# Designing a minibinder for a competence protein CoiA-like protein

The target is a competence protein CoiA-like protein, or possibly one domain of it.

Target sequence: MAVAERERFYECEVKRRRVRATGGYEPFWKVKTIAEALEDNDTEFRCKSCGGAVKLFKRRSEDGPATHIEHKLKSDSEYCAEGLYFLKATDGRQPRPSSSPVH

Starting binder sequence: SENELAIKALDKVDALVEKLADSPDMAYMIHYEYLDIFKDLIDAEIAENPNLTADEVVELIRADIEAIVEEYKERKRN

Predicted starting complex, target first:
Amino acid sequence: MAVAERERFYECEVKRRRVRATGGYEPFWKVKTIAEALEDNDTEFRCKSCGGAVKLFKRRSEDGPATHIEHKLKSDSEYCAEGLYFLKATDGRQPRPSSSPVH
Amino acid sequence: SENELAIKALDKVDALVEKLADSPDMAYMIHYEYLDIFKDLIDAEIAENPNLTADEVVELIRADIEAIVEEYKERKRN
């Protein structure tokens, strides 16, 4: 059985802003599927599990890969619970937040 | 930080691939197939000199990126 060679996950956090009663904006992170985030035209993303930077792969054809996200940093793929190399590891490593989270 | 440099360099590699590819669909498939290789190229340059700017990292690997894109184009012609 072939092991998947590509990191793929489908939920993210998107940064949203809301107007304070006193004026100005206050940011917050909201969990969405990547499909919902694209539909809502969200533009700021991070991994919901580790907070790390992610790259978006939006499906372009029926026979291409499904819309998904991957970590931008290899270290996040190694230590995030959703990371490809974390999931493949056999050394008993513990999952951890990104050392360079998106704010 | 080195992680912030790596992220910036990867975004610039993405932009370079979009300029070199024949179409957005080609760029997408190159990004998908080669993402780990692009990360490895970037990480190797930062390991050699962590004081590089993101532009300098990309310049050091530009020939490798161009070769990857050209090799992809050759595969699709045949």

Nothing here is measured in a laboratory: every structure and every effect on binding is a computed prediction.

## Helix 2 and the target's Arg60 loop

For glycine in place of the binder's Tyr32 and methionine in place of Asp36, both in helix 2, predicted binding is lower. Tyr32 lies against the target's Arg6, Phe57, Pro65 and His68 and hydrogen bonds to Arg6 and Arg8, whereas glycine makes no lasting contact. Met36 trades a hydrogen bond to the target's Tyr85 for packing. Losing the ring is a plausible cause, though the replacements are not separated. The starting binder remains the template, the best design so far, on which the next is built.

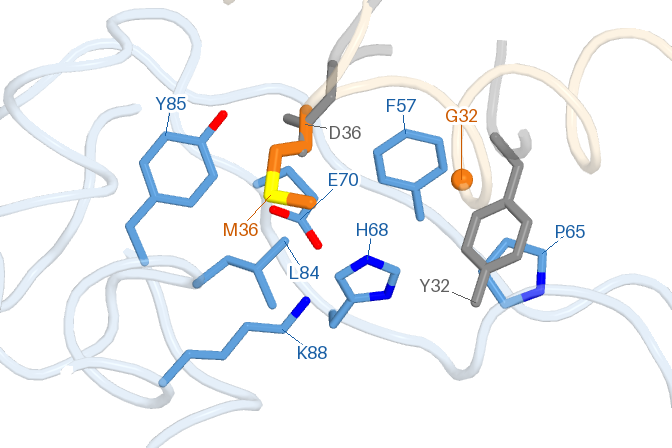
Gly32 and Met36 near the target's Phe57, Pro65, His68 and Tyr85, with old side chains gray, new ones orange and target residues blue. Throughout, dashed lines are the polar contacts of just the one model drawn; the text counts only contacts that most of the models share.

With phenylalanine in place of Tyr28 and arginine in place of Met29, the binder is predicted to bind far less tightly. In the template, Tyr28 rests on the target's Phe57, Lys58, Arg60 and Pro65, while Met29 grazes Pro65. The variant has no reliable docked structure, so repulsion between the new arginine and this basic loop is only a conjecture.

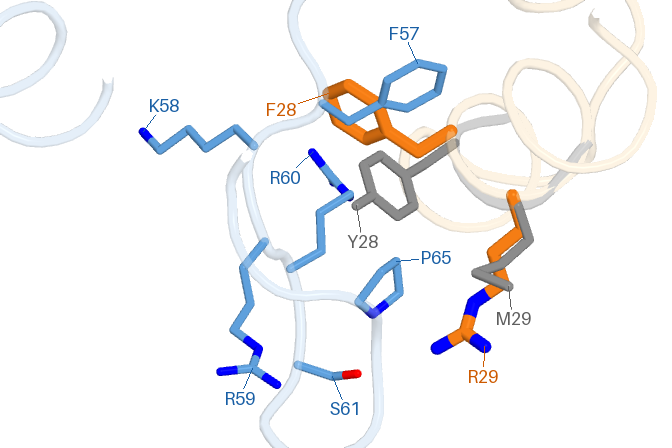
Phe28 and Arg29 overlaid on the template's pose, beside the target's Phe57, Lys58, Arg60 and Pro65.

Introduced into helix 2, isoleucine in place of Asp25 gives a predicted affinity that is severely compromised. Asp25 forms a salt bridge with the target's Arg60, which a hydrocarbon side chain cannot do. The model finds no convincing placement for the variant, suggesting that this charge pair helps locate the helix.

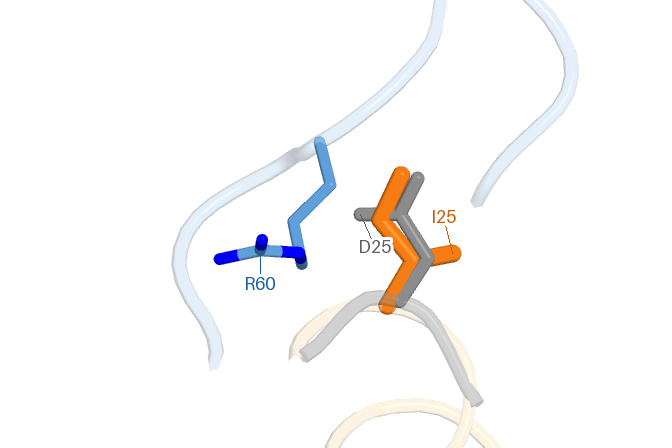
Ile25 overlaid on the template's pose, beside the target's Arg60.

When aspartate is introduced in place of Tyr28, the modelled complex is tighter. The binder gives up the ring's contacts with the target's Phe57, Lys58 and Pro65, but Asp28 joins Asp25 in a salt bridge to Arg60. An arginine can engage more than one carboxylate, and charge pairing appears to be worth more here than broad packing. This design becomes the template.

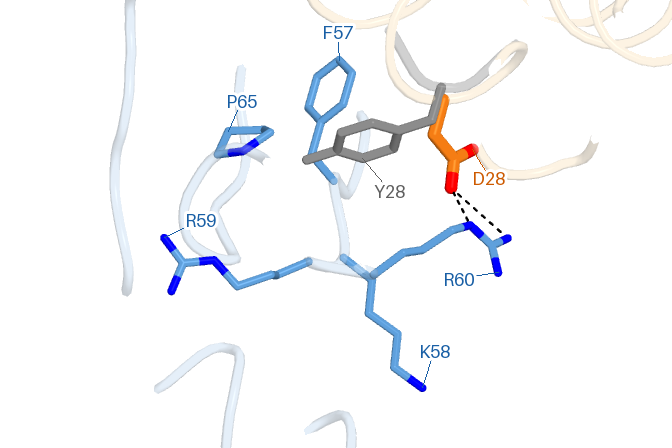
Asp28 in place of tyrosine, with the target's Phe57, Lys58, Arg60 and Pro65.

## The tip of helix 1 and the middle of helix 2

Versus the template, a design with aspartate in place of Asn3 is predicted to bind about equally well. Both side chains, at the start of helix 1, touch the target's Leu73 and Ser100 and hydrogen bond to Ser99 and Ser100. They have nearly the same shape, and the added charge finds no salt bridge partner. Asn3 stays.

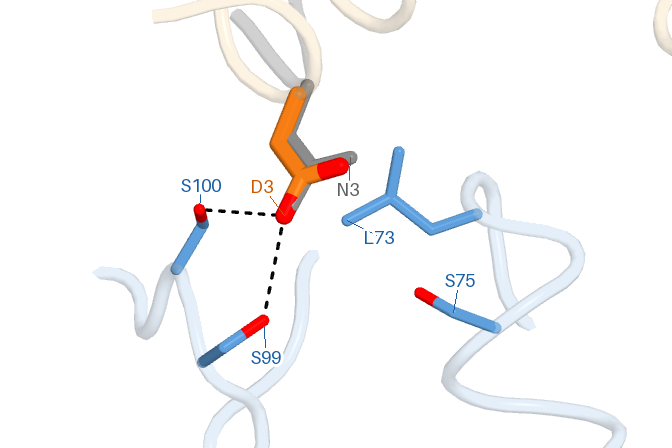
Asp3 in place of asparagine, with the target's Leu73, Ser99 and Ser100.

The variant with methionine in place of His31 and phenylalanine in place of Leu35 shows better predicted binding. His31 leans on the target's Lys55, whereas Met31 only brushes Lys55 and Phe57. Phe35 keeps the leucine's contacts with Lys55, Phe57 and Glu70 and also reaches Lys72. A flat ring suits a surface of aromatic groups and lysine methylenes, but either replacement could supply the gain. Both enter the template.

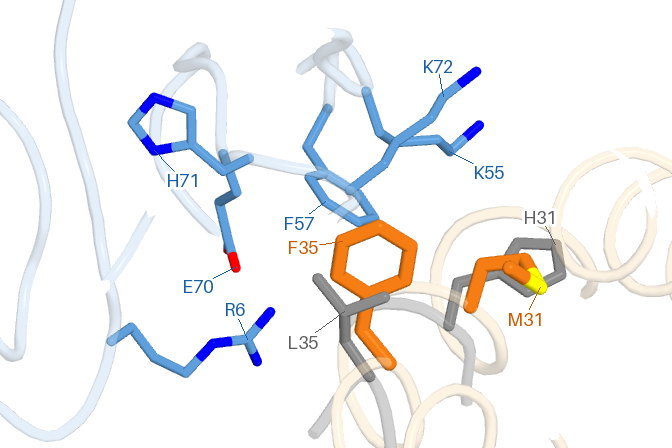
Phe35 and Met31 with the target's Lys55, Phe57, Glu70 and Lys72.

For tyrosine in place of Asp28, predicted binding to the target is much lower. Restoring the original residue removes a carboxylate that pairs with the target's Arg60, and no dependable complex emerges. The starting binder docks with this tyrosine, so its effect may depend on the neighbouring binder residues.

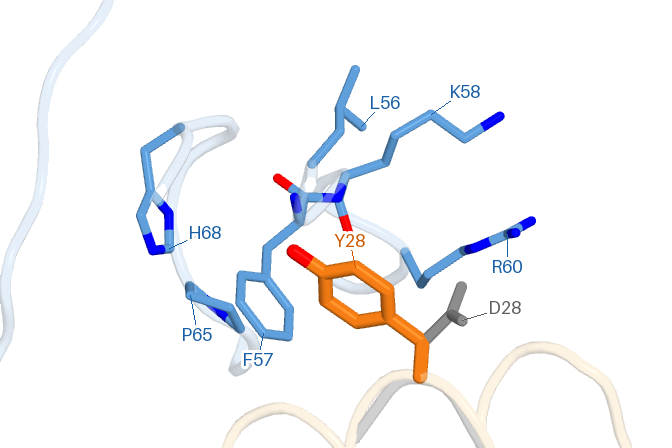
Tyr28 overlaid on the template's pose, near the target's Phe57, Lys58, Arg60 and Pro65.

With leucine in place of Asp28, the binder is expected to bind far less tightly. Leucine branches like aspartate but cannot form its salt bridge to the target's Arg60, and the binder's position again becomes uncertain. Charge, more than shape, seems to be what this site needs.

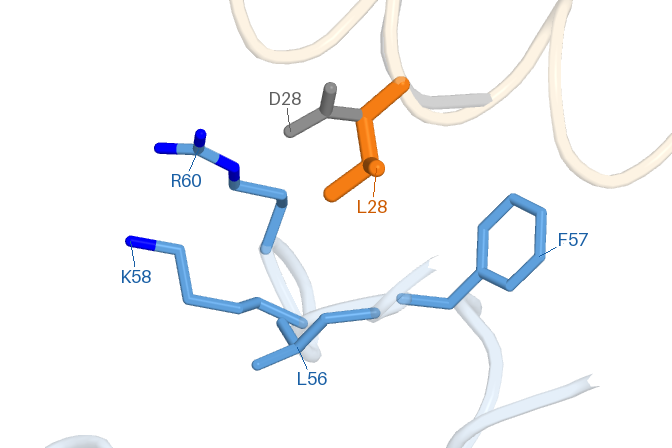
Leu28 overlaid on the template's pose, near the target's Phe57, Lys58 and Arg60.

Introduced together, leucine in place of Asn3 and glutamine in place of Tyr32 give a computed affinity that is badly compromised. Leucine lacks the amide that bonds to the target's Ser99 and Ser100, and glutamine lacks the ring that covers Arg6, Phe57, Pro65 and His68. With no trustworthy structure for the variant, the loss cannot be divided between them.

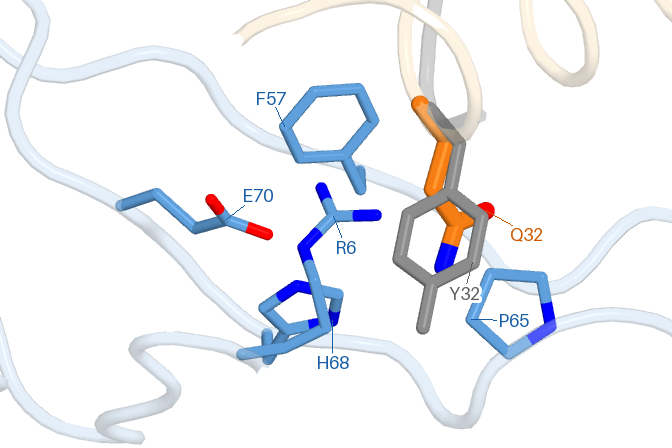
Gln32 overlaid on the template's pose, among the target's Arg6, Phe57, Pro65 and His68.

## The faces opposite the target's Lys55, Lys72 and Arg6

When tryptophan is introduced in place of Phe35 and glutamate in place of Lys39, the predicted complex is much weaker. Trp35 still meets the target's Lys55, Phe57 and Lys72 but leaves Glu70. Lys39, further along helix 2, lies against Lys72 and donates a hydrogen bond to the backbone of His71. Glu39 loses both and touches Lys74 instead. The larger ring and the reversed charge may each contribute.

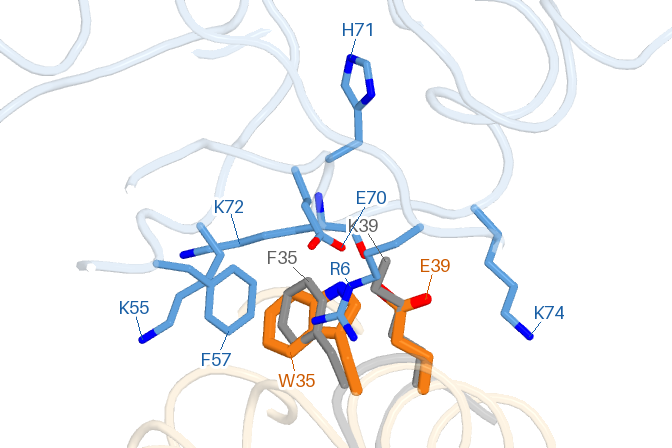
Trp35 and Glu39 with the target's Lys55, Phe57, Glu70, His71, Lys72 and Lys74.

Versus the template, a design with glutamate in place of both Asp25 and Lys39 is predicted to bind far worse. The binder shifts on the target: Glu25 loses the Arg60 salt bridge and merely skims Ser61, while Glu39 abandons His71 and Lys72 to pair with Lys55. Phe35 also parts from Lys72. A new salt bridge evidently need not compensate for a disturbed interface.

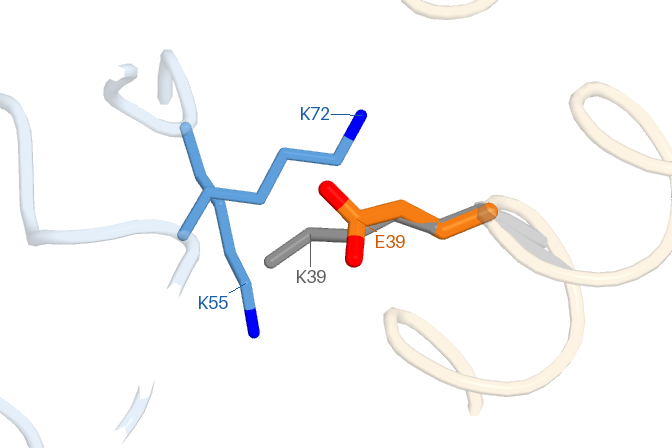
Glu39 with the target's Lys55 and Lys72, the template overlaid on the variant's pose.

The variant with valine in place of Ala6 and histidine in place of Tyr32 shows much poorer predicted binding. Ala6, in helix 1, has only slight contact with the target's Leu73, and valine is less favorable in a helix. Histidine's smaller, more polar ring may fill the tyrosine's site by Arg6 and Phe57 poorly. Both explanations are tentative, since the variant cannot be placed with confidence.

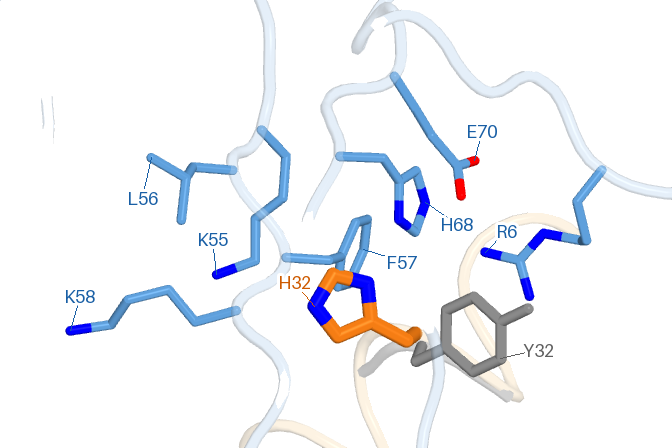
His32 overlaid on the template's pose, near the target's Arg6, Phe57 and His68.

For glutamate in place of Asp14 and tyrosine in place of Asp36, predicted binding is higher. Glu14, in helix 1, keeps the salt bridge to the target's Lys55, and its longer chain now lies against that lysine too. Asp36 scarcely reaches Tyr85 in this template, whereas Tyr36 nestles against Arg6 and Leu84 and hydrogen bonds to Glu70 and the backbone of Glu7. Tyrosine offers the mix of nonpolar surface and polar tip that such a site can use. The shares of the gain are unresolved, and both replacements pass into the template.

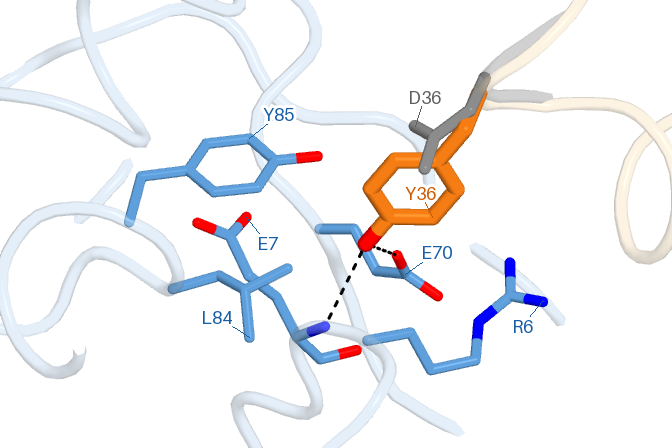
Tyr36 in place of aspartate, with the target's Arg6, Glu7, Glu70, Leu84 and Tyr85.

With glutamine in place of Glu14, the binder is predicted to bind less tightly. Gln14 still rests against the target's Lys55, but its neutral amide forms no salt bridge. Because size hardly changes, the comparison points to the value of the negative charge.

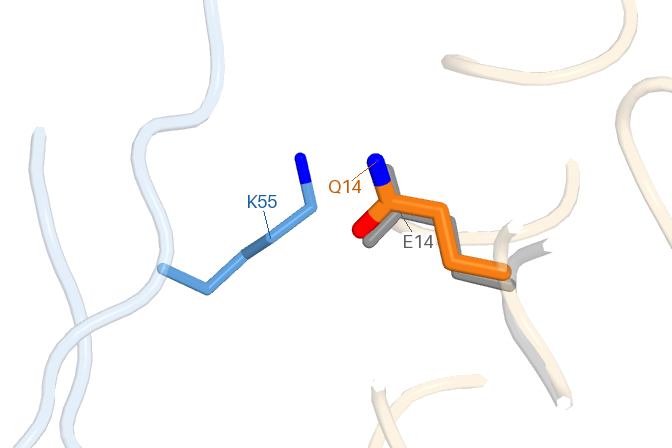
Gln14 in place of glutamate, beside the target's Lys55.

Introduced into the binder, asparagine in place of Tyr36 gives a predicted affinity that is greatly compromised. The tyrosine's contacts with the target's Arg6, Glu7, Glu70 and Leu84 vanish, and Asn36 establishes none of its own. Asparagine can form hydrogen bonds but is probably too short to reach these partners.

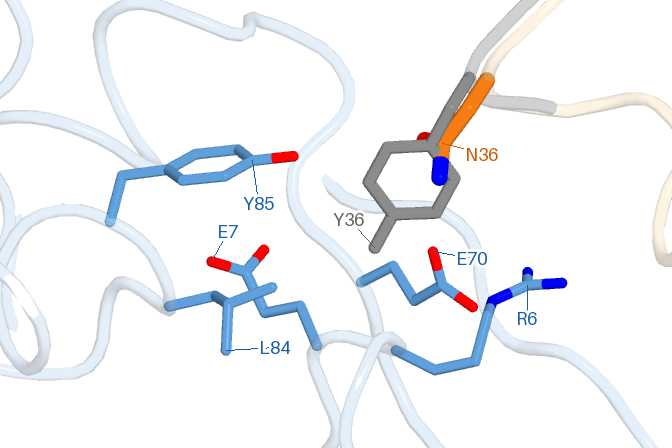
Asn36 in place of tyrosine, with the target's Arg6, Glu7, Glu70 and Leu84.

When glutamate alone is introduced in place of Lys39, the modelled complex is weaker. Glu39 stays against the target's Lys72 but cannot donate the hydrogen bond to the His71 backbone, and the binder's Tyr32 loses contact with Arg6 and Arg8. Although an acid looks attractive among the target's lysines, this position seems to need a donor. The same replacement may explain part of the losses in the earlier paired designs.

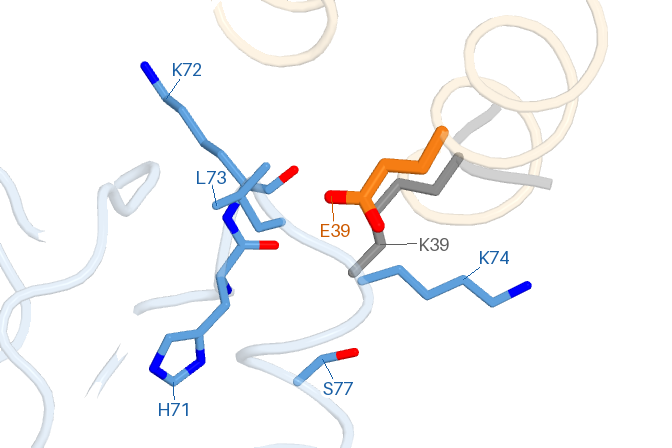
Glu39 in place of lysine, with the target's His71, Lys72 and Lys74.

## Along helix 2 and across to helix 1

Versus the template, a design with tyrosine in place of Asp28 and lysine in place of Glu45 is predicted to bind far worse. Tyr28 touches the target's Arg60 without the aspartate's salt bridge, while position 45 makes no persistent contact in either form. The earlier single replacements implicate position 28, though extra positive charge could also hinder binding to this basic surface.

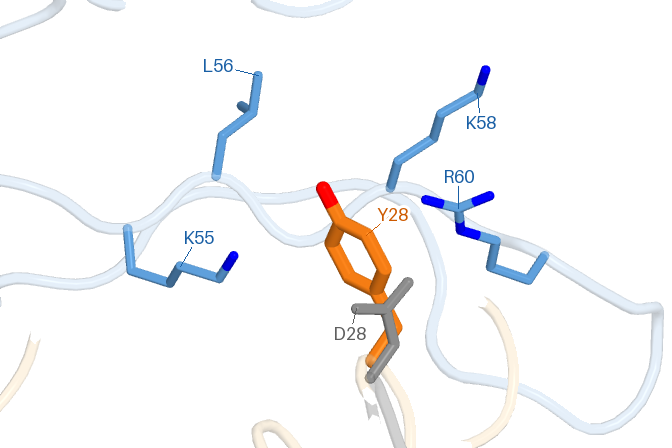
Tyr28 in place of aspartate, with the target's Lys55, Lys58 and Arg60.

The variant with phenylalanine in place of Met31 and proline in place of Asp43 shows poorer predicted binding. Phe31 settles against the target's Lys55 and Phe57, and Pro43 against Lys74, where the old residues make only glancing contact. These added contacts do not explain the loss. Proline may strain helix 2, since it lacks the backbone NH needed for helical hydrogen bonding.

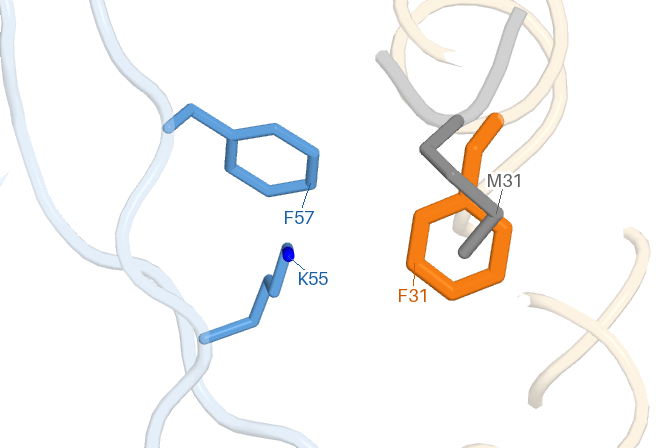
Phe31 in place of methionine, with the target's Lys55 and Phe57.

For glycine in place of Ala6 and isoleucine in place of Leu10, predicted binding is much lower. Local contacts change little: position 6 still grazes the target's Leu73, and position 10 still meets Lys72. Farther away, the binder's Tyr32 loses its hold on Arg6 and Arg8. Both new residues favor helices less than the old ones, so a less stable helix 1 is a possible cause.

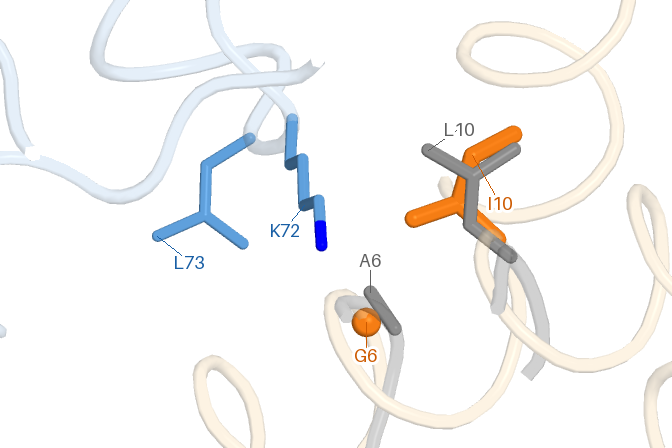
Ile10 and Gly6 with the target's Lys72 and Leu73.

## What the target asks of a binder

The best design carries Glu14, Asp28, Met31, Phe35 and Tyr36. Its interface is modelled with confidence, and it is predicted to bind far better than the starting binder.

Final binder sequence: SENELAIKALDKVEALVEKLADSPDMADMIMYEYFYIFKDLIDAEIAENPNLTADEVVELIRADIEAIVEEYKERKRN

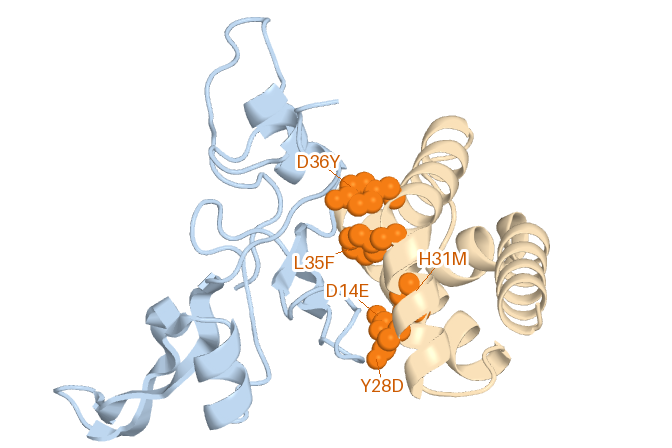
The final complex, with the target pale blue, the binder pale orange and side chains that differ from the start as orange spheres.

The predictions favor acidic side chains facing the target's basic residues: aspartates at binder positions 25 and 28 for Arg60, and glutamate at 14 for Lys55. The binder's Asp11 and Asp40 also pair with the target's Lys72 and Lys74, although neither is varied.

In the middle of helix 2, they favor aromatic rings: Tyr32 against the target's Arg6, Phe57, Pro65 and His68, Phe35 against Lys55 and Phe57, and Tyr36 reaching Arg6, Glu7, Glu70 and Leu84. The evidence for Tyr32 and Phe35 comes from paired replacements. Position 39 suits lysine, a donor to the target's His71 backbone. In helix 1, position 3 accepts asparagine or aspartate, while Ile7 and Leu10 supply nonpolar contact around the target's Leu73 and Lys72.

The predictions argue against removing the negative charge at binder positions 14, 25 or 28, shrinking either tyrosine, or placing an acid at 39. Less directly, they caution against glycine, proline and β-branched replacements within the helices, even where local contacts survive.